The target is a DUF4440 domain-containing protein.

Target sequence: MTTDRTDAPDAVAAEFFDRYRQALLDRDEAAVADLYAVPALILFPGQSLPVTSRTQTEQFFGSSWSQYEGVTGMTSDVRVVAATAHSVWADVTWHHDGPGEGTERFVYQLVRTDDGWRIAVLTPMDV

Starting minibinder sequence: ESSEELEEIAREMMEEIREYYESKGGHLTQEEIDELIRYVQKKYGKHFSRIIIAFILQYLVNQ

Predicted complex (target, then binder):
């Protein structure tokens, strides 16, 4: 494993979205909340939705797990589109397995913090 | 769909969520949250993903 000082952006994104994938499959809203920044911004047409506390993220996922009912596996295709030492922009396509299989595509901005990488911006790409 | 059409659809969805929330006296049980998610996803899921619907719902109910 390379040192954190020299992590390639592709490796950063791959490792991050593997952790996110596992947290989602485990239905572990605390683990998911650890992967979001505060503040974070959710962008979709005509709206910008701020995430202003860790509790907000945890409650979103904790109250909404029924959206993943029947999803027994997930994989991601991750493409880094831009990066700096502390910002990685990734175009991610999720593939869901099980009843109601399908895909979802987002662009994420990951930011480096003292405690690791976190999602600061999320926007859908297949609206 | 044009950007203007998607914005209008988003406004309609947010208004329906808000109206449901208000009709329940400004508090939703988990069962009501699940019901609302299923309804919104069935009606608007062509336009918006599961995770975006969840964020919109929580944003509106915590205002």
């Amino acid at each position: 494993m390379t040192t954190d000082r020299t992590d390639a952006p592709d490796a950063v994104a791959a490792e991050f979205f593997d952790r996110y994938r596992q947290a989602l499959l485990d239905r572990d809203e605390a683990a998911v909340a650890d992967l979001y920044a505060v503040p974070a911004l959710i962008l979709f047409p005509g709206q910008s939705l701020p995430v202003t506390s860790r509790t907000q993220t945890e409650q979103f996922f904790g109250s909404s797990w029924s959206q993943y009912e029947g999803v027994t596996g997930m994989t991601s295709d991750v493409r880094v589109v831009a990066a700096t030492a502390h910002s990685v922009w990734a175009d991610v396509t999720w593939h869901h397995d099980g009843p109601g299989e399908g895909t979802e595509r987002f662009v994420y901005q990951l930011v480096r913090t003292d405690d690791g990488w976190r999602i600061a911006v999320l926007t859908p790409m297949d609206v | 769909e044009s950007s203007e059409e998607l914005e209008e659809i988003a406004r309609e969805m947010m208004e329906e969520i808000r109206e449901y929330y208000e009709s329940k006296g400004g508090h939703l049980t988990q069962e009501e949250i699940d019901e609302l998610i299923r309804y919104v996803q069935k009606k608007y899921g062509k336009h918006f993903s599961r995770i975006i619907i969840a964020f919109i719902l929580q944003y509106l109910v915590n205002q």

All structures and binding effects here, however plausible, are computed predictions rather than measurements.

## Candidate 1

With K to Q at binder position 46, predicted binding strength seems level with the starting design. Neither side chain keeps a steady target contact from this spot in helix 2, so the start remains the incumbent, the best design so far.

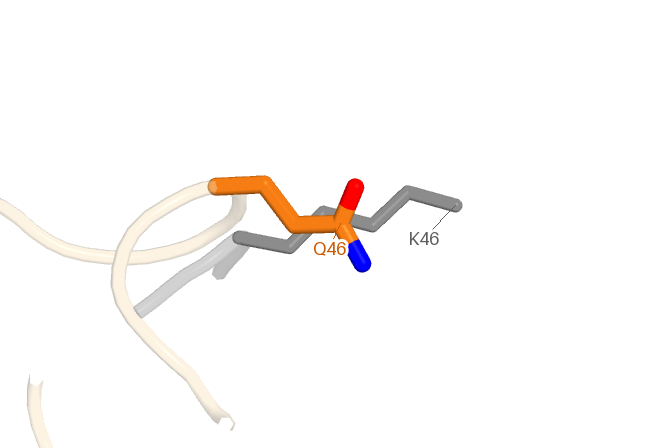
K to Q at position 46, with the old side chain gray and the new one orange; target residues, blue in close-ups, are too distant to appear here. Here and below, any dashes link polar atoms that lie close in one sampled model; the text goes by what most predictions agree on, which may be fewer bonds.

## Candidate 2

The substitution is Y to F at position 59, and the prediction is improved binding. In helix 3, both rings rest against target L49 and P50, a nonpolar patch that may suit a ring without a hydroxyl. F59 is kept.

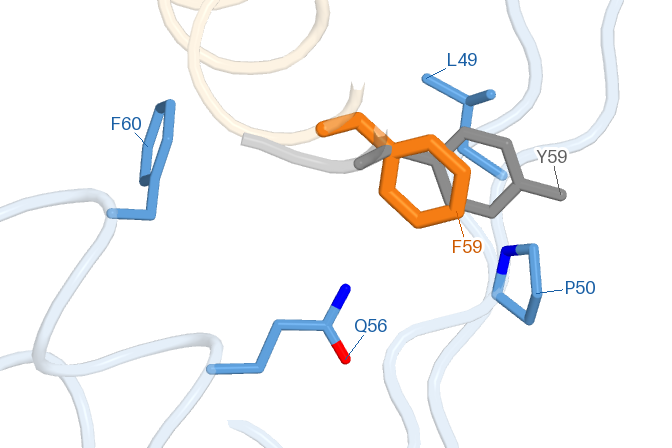
Y to F at position 59, beside target L49, P50, Q56 and F60.

## Candidate 3

If E to R at position 7, R to P at position 50 and N to D at position 62 are made, binding is predicted to be poorer. The binder cannot be placed reliably. Proline lacks the backbone NH that likely bonds binder R50 to target E104, a possible cause that is not tested alone. The incumbent stands.

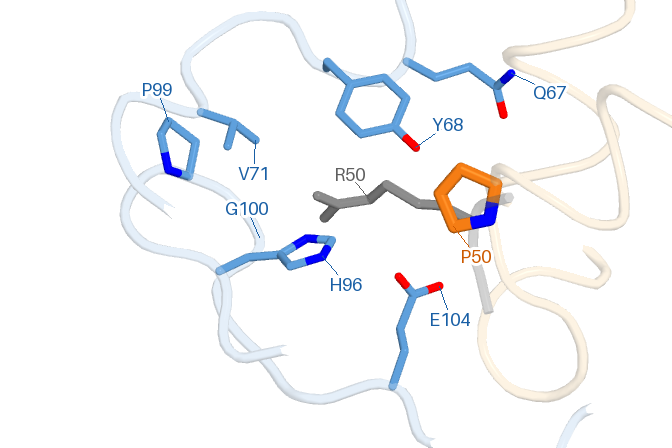
R to P at position 50, near target Q67, Y68, H96 and E104.

## Candidate 4

E to D at position 7, D to A at position 34 and F to L at position 55, placed in the incumbent, shift predicted binding sharply for the worse. No dependable complex emerges. Alanine cannot keep the side-chain hydrogen bond to target S66, and leucine may underfill the pocket at target Y36, I42, F60 and F61, but the effects cannot be separated. None is kept.

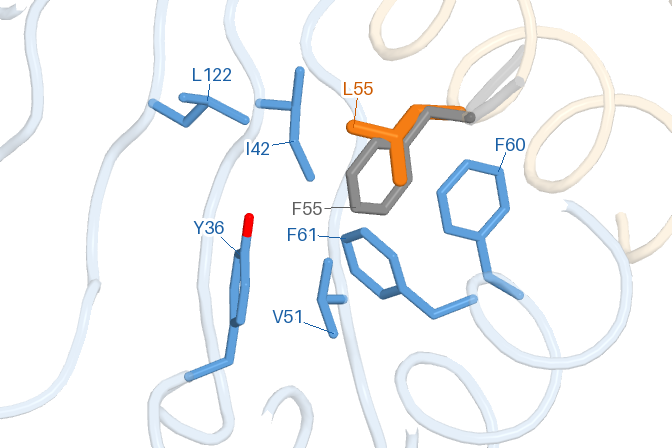
F to L at position 55, among target Y36, I42, F60 and F61.

## Candidate 5

The variant with E to R at position 8 probably binds worse, by prediction, and is dropped. Binder E8, in helix 1, has no lasting target contact and the variant's placement is uncertain, so contacts do not explain the loss.

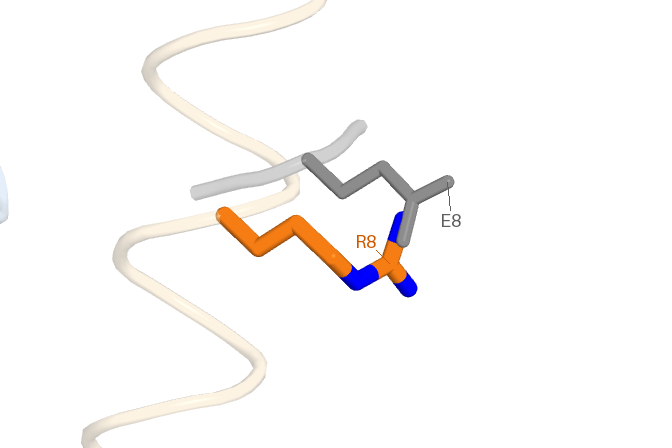
E to R at position 8, with no target residue near enough to draw.

## Candidate 6

One would expect I to Q at position 51 to make binding much tighter. In helix 3, isoleucine lies against target F60, F61 and F106. Glutamine still touches the latter two and hydrogen-bonds to target Y20 and Y68, suggesting that this aromatic pocket rewards a partner for its hydroxyls. Q51 joins the incumbent.

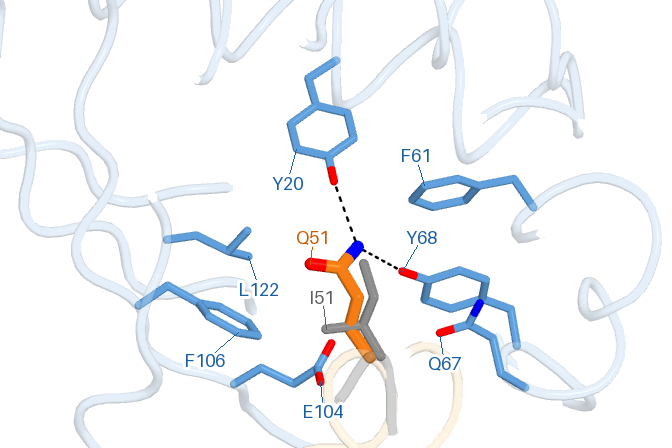
I to Q at position 51, among target Y20, F61, Y68 and F106.

## Candidate 7

With M to Q at position 14, F to W at position 55 and I to V at position 56, predicted binding strength seems higher. Binder Q14 hydrogen-bonds to target Q47, the larger W55 reaches target V51 and T57, and V56 keeps target F44 while losing L49. All three carry forward, with no way here to divide the credit.

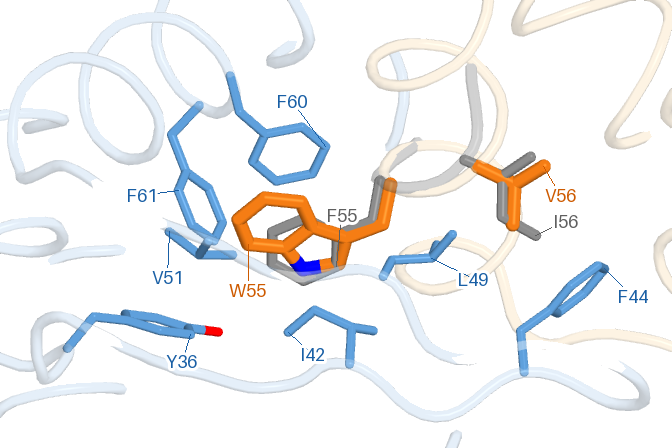
F to W at position 55 and I to V at position 56, near target I42, F44, V51 and F60.

## Candidate 8

For F to K at position 59, the prediction is greatly weakened binding. Lysine gains a hydrogen bond to target Q47 but gives up target P50 and V51. A flexible, charged side chain probably covers this nonpolar patch poorly, and F59 stays.

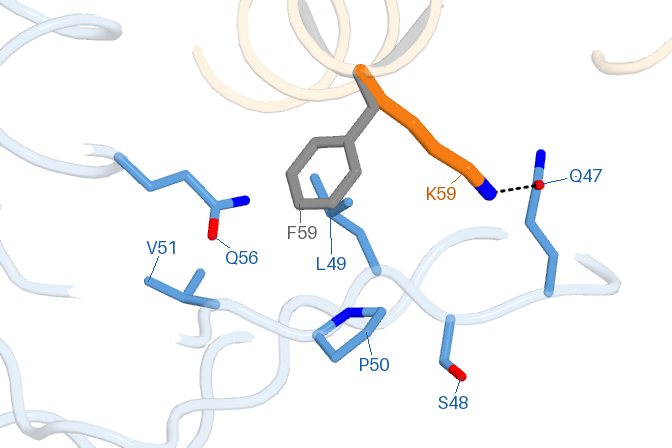
F to K at position 59, beside target Q47, L49, P50 and V51.

## Candidate 9

If I to F at position 33 is made, modelled binding is likely to be poorer. In helix 2, isoleucine only grazes target S63, whereas phenylalanine meets target S64. These small polar residues may offer a bulky ring little. I33 stays.

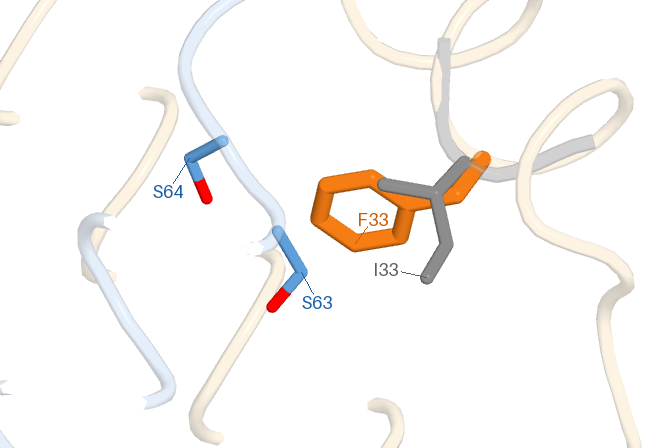
I to F at position 33, beside target S63 and S64.

## Candidate 10

R to L at position 50, placed in the incumbent, shifts predicted binding very unfavorably. From the start of helix 3, arginine hydrogen-bonds to target H96 and the backbones of target Q67 and G100. Leucine retains only the backbone bond to target E104. Losing that polar network probably explains the drop, and R50 stays.

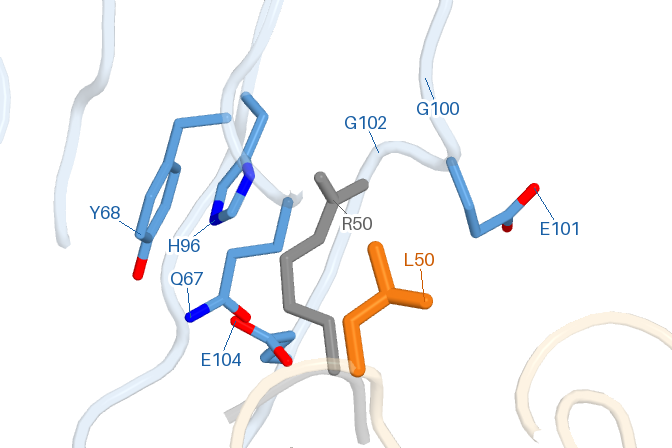
R to L at position 50, among target Q67, H96, G100 and E104.

## Candidate 11

The variant with S to P at position 49 probably binds better, as modelled. In the loop before helix 3, proline trades serine's hydrogen bond to target E104 for added packing against target F106 and P124. Its ring may also stiffen the loop. P49 is adopted.

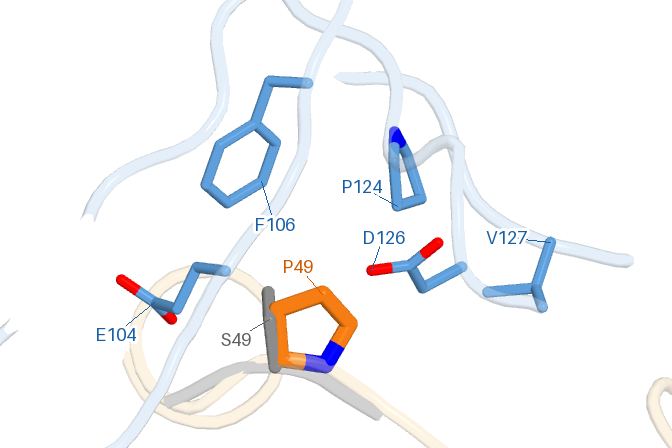
S to P at position 49, beside target E104, F106 and P124.

## Candidate 12

One would expect I to L at position 37, Q to G at position 58 and F to I at position 59 together to weaken binding. Binder L37 preserves the old contacts, but G58 loses hydrogen bonds to target S63 and S64, and I59 loses target P50 and V51. Either loss could matter, as could glycine's tendency to destabilize helices. The incumbent stands.

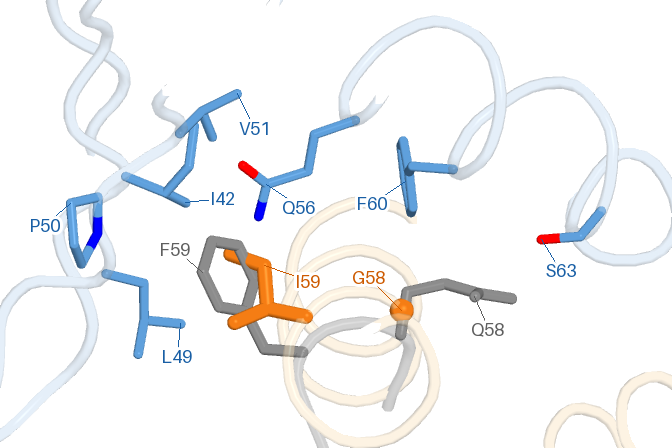
Q to G at position 58 and F to I at position 59, near target L49, P50, F60 and S63.

## Candidate 13

With D to Y at position 34, R to K at position 38 and I to E at position 52, predicted binding strength seems far lower. The bound arrangement is uncertain. Binder I52 sits against target F44, F106 and P124, where burying a charge would plausibly be costly, though the other substitutions may disturb bonds to target S66 and E69. None is kept.

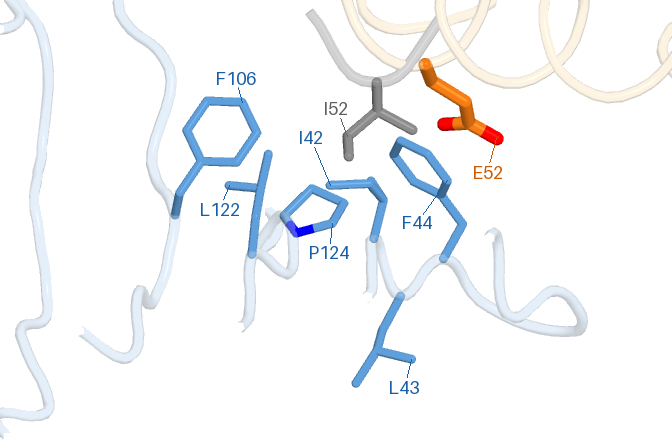
I to E at position 52, among target F44, F106 and P124.

## Candidate 14

The substitution is again I to F at position 33, now alongside binder P49, and the prediction is weakened binding. As before, a glancing contact with target S63 gives way to packing against S64, and the incumbent keeps I33.

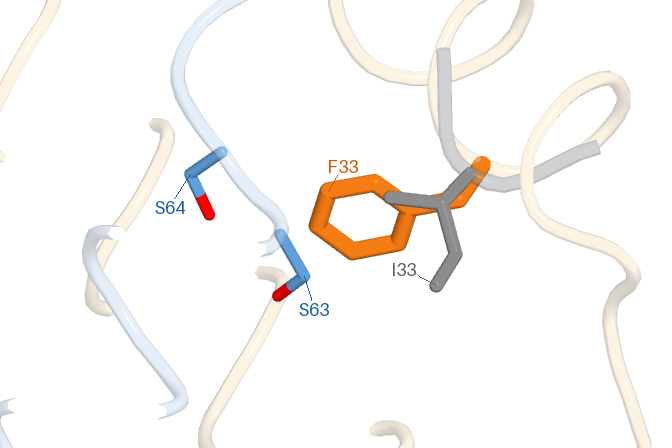
I to F at position 33, near target S63 and S64.

## Candidate 15

If E to N at position 7 is made, predicted binding is comparable. Both residues touch target P45 from helix 1. Asparagine's hydrogen bond to the backbone of target G46 brings no evident benefit, so the incumbent is unchanged.

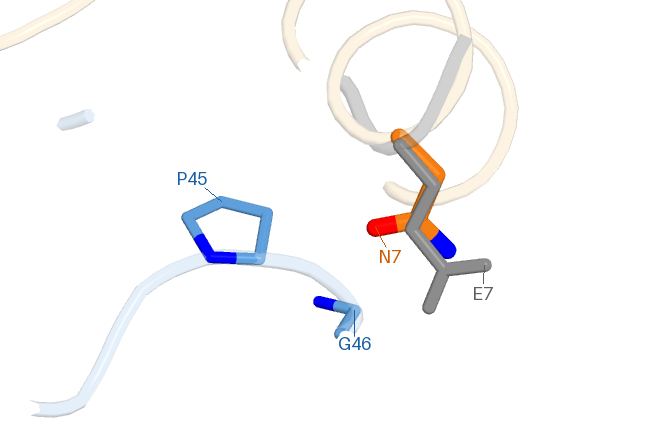
E to N at position 7, beside target P45 and G46.

## Candidate 16

R to H at position 38 leaves predicted binding where it was. In helix 2, a salt bridge with target E69 gives way to hydrogen bonds with E69 and the backbone of target S66, apparently an even trade. R38 stays.

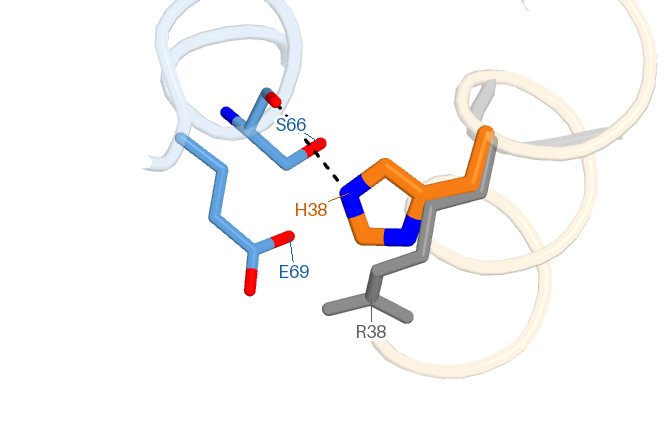
R to H at position 38, beside target S66 and E69.

## Candidate 17

The variant with E to L at position 7, Q to M at position 14 and Q to F at position 58 probably binds better, by prediction. Binder L7 still touches target P45, and the restored M14 keeps target F44. Binder F58 gives up hydrogen bonds to target S63 and S64 and lies along target Q56, Q59 and F60. This broader packing may help, though no substitution is isolated. All three are adopted.

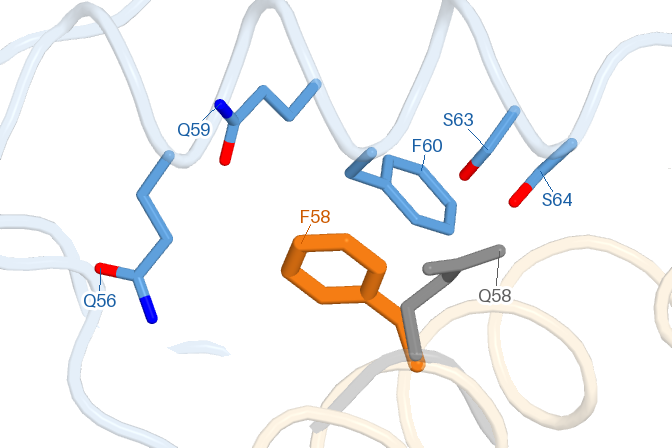
Q to F at position 58, beside target Q56, Q59 and F60.

## Candidate 18

One would expect W to F at position 55 to make binding much weaker. Phenylalanine picks up target Y36 and F61 but loses V51 and T57, and binder F59 also loses target V51. This lone reversal suggests that tryptophan's reach matters in the incumbent. W55 stays.

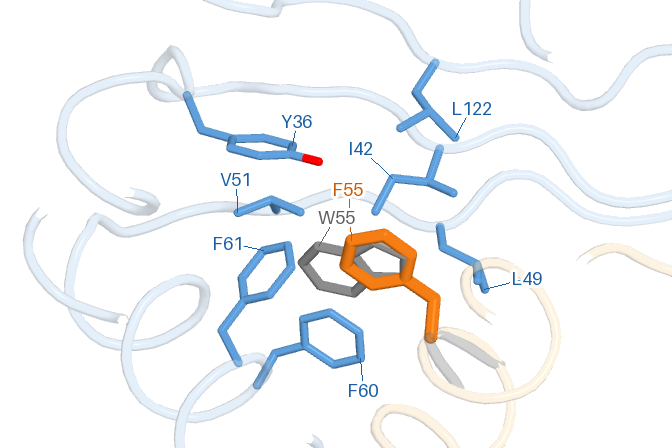
W to F at position 55, among target Y36, I42, V51, F60 and F61.

## What the target favors

The best design overall is candidate 17, predicted to bind far better than the start, with a confidently modelled interface.

Final sequence: ESSEELLEIAREMMEEIREYYESKGGHLTQEEIDELIRYVQKKYGKHFPRQIIAWVLFFLVNQ

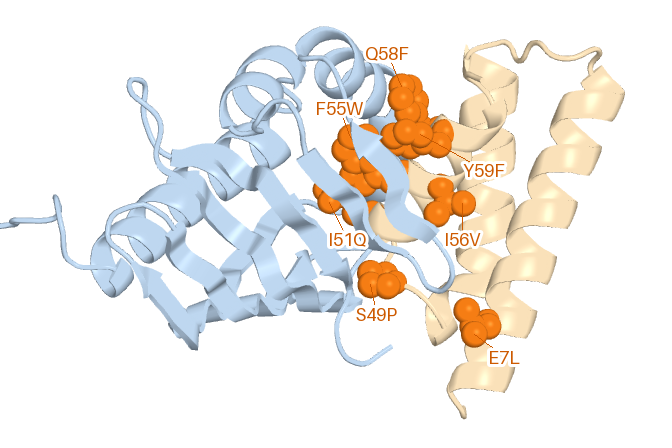
The final complex, with the target pale blue, the binder pale orange and side chains that differ from the start as orange spheres.

The predictions favor an interface carried by binder helix 3 and the loop before it. They prefer proline at 49 against target F106 and P124, arginine at 50 for its hydrogen-bond network, and glutamine at 51 to partner target Y20 and Y68. Farther along they favor large rings: tryptophan at 55, reaching target V51 and T57, and phenylalanine at 59, over target L49 and P50. Nonpolar I52 and F58 also appear suitable, though the evidence comes only from combined substitutions. Binder positions 7 and 38 tolerate some change.

The predictions argue against leucine at 50, the smaller ring at 55, lysine at 59, phenylalanine at 33 and, for unclear reasons, arginine at 8. Less certainly, they discourage proline at 50, a charge at 52 and glycine at 58.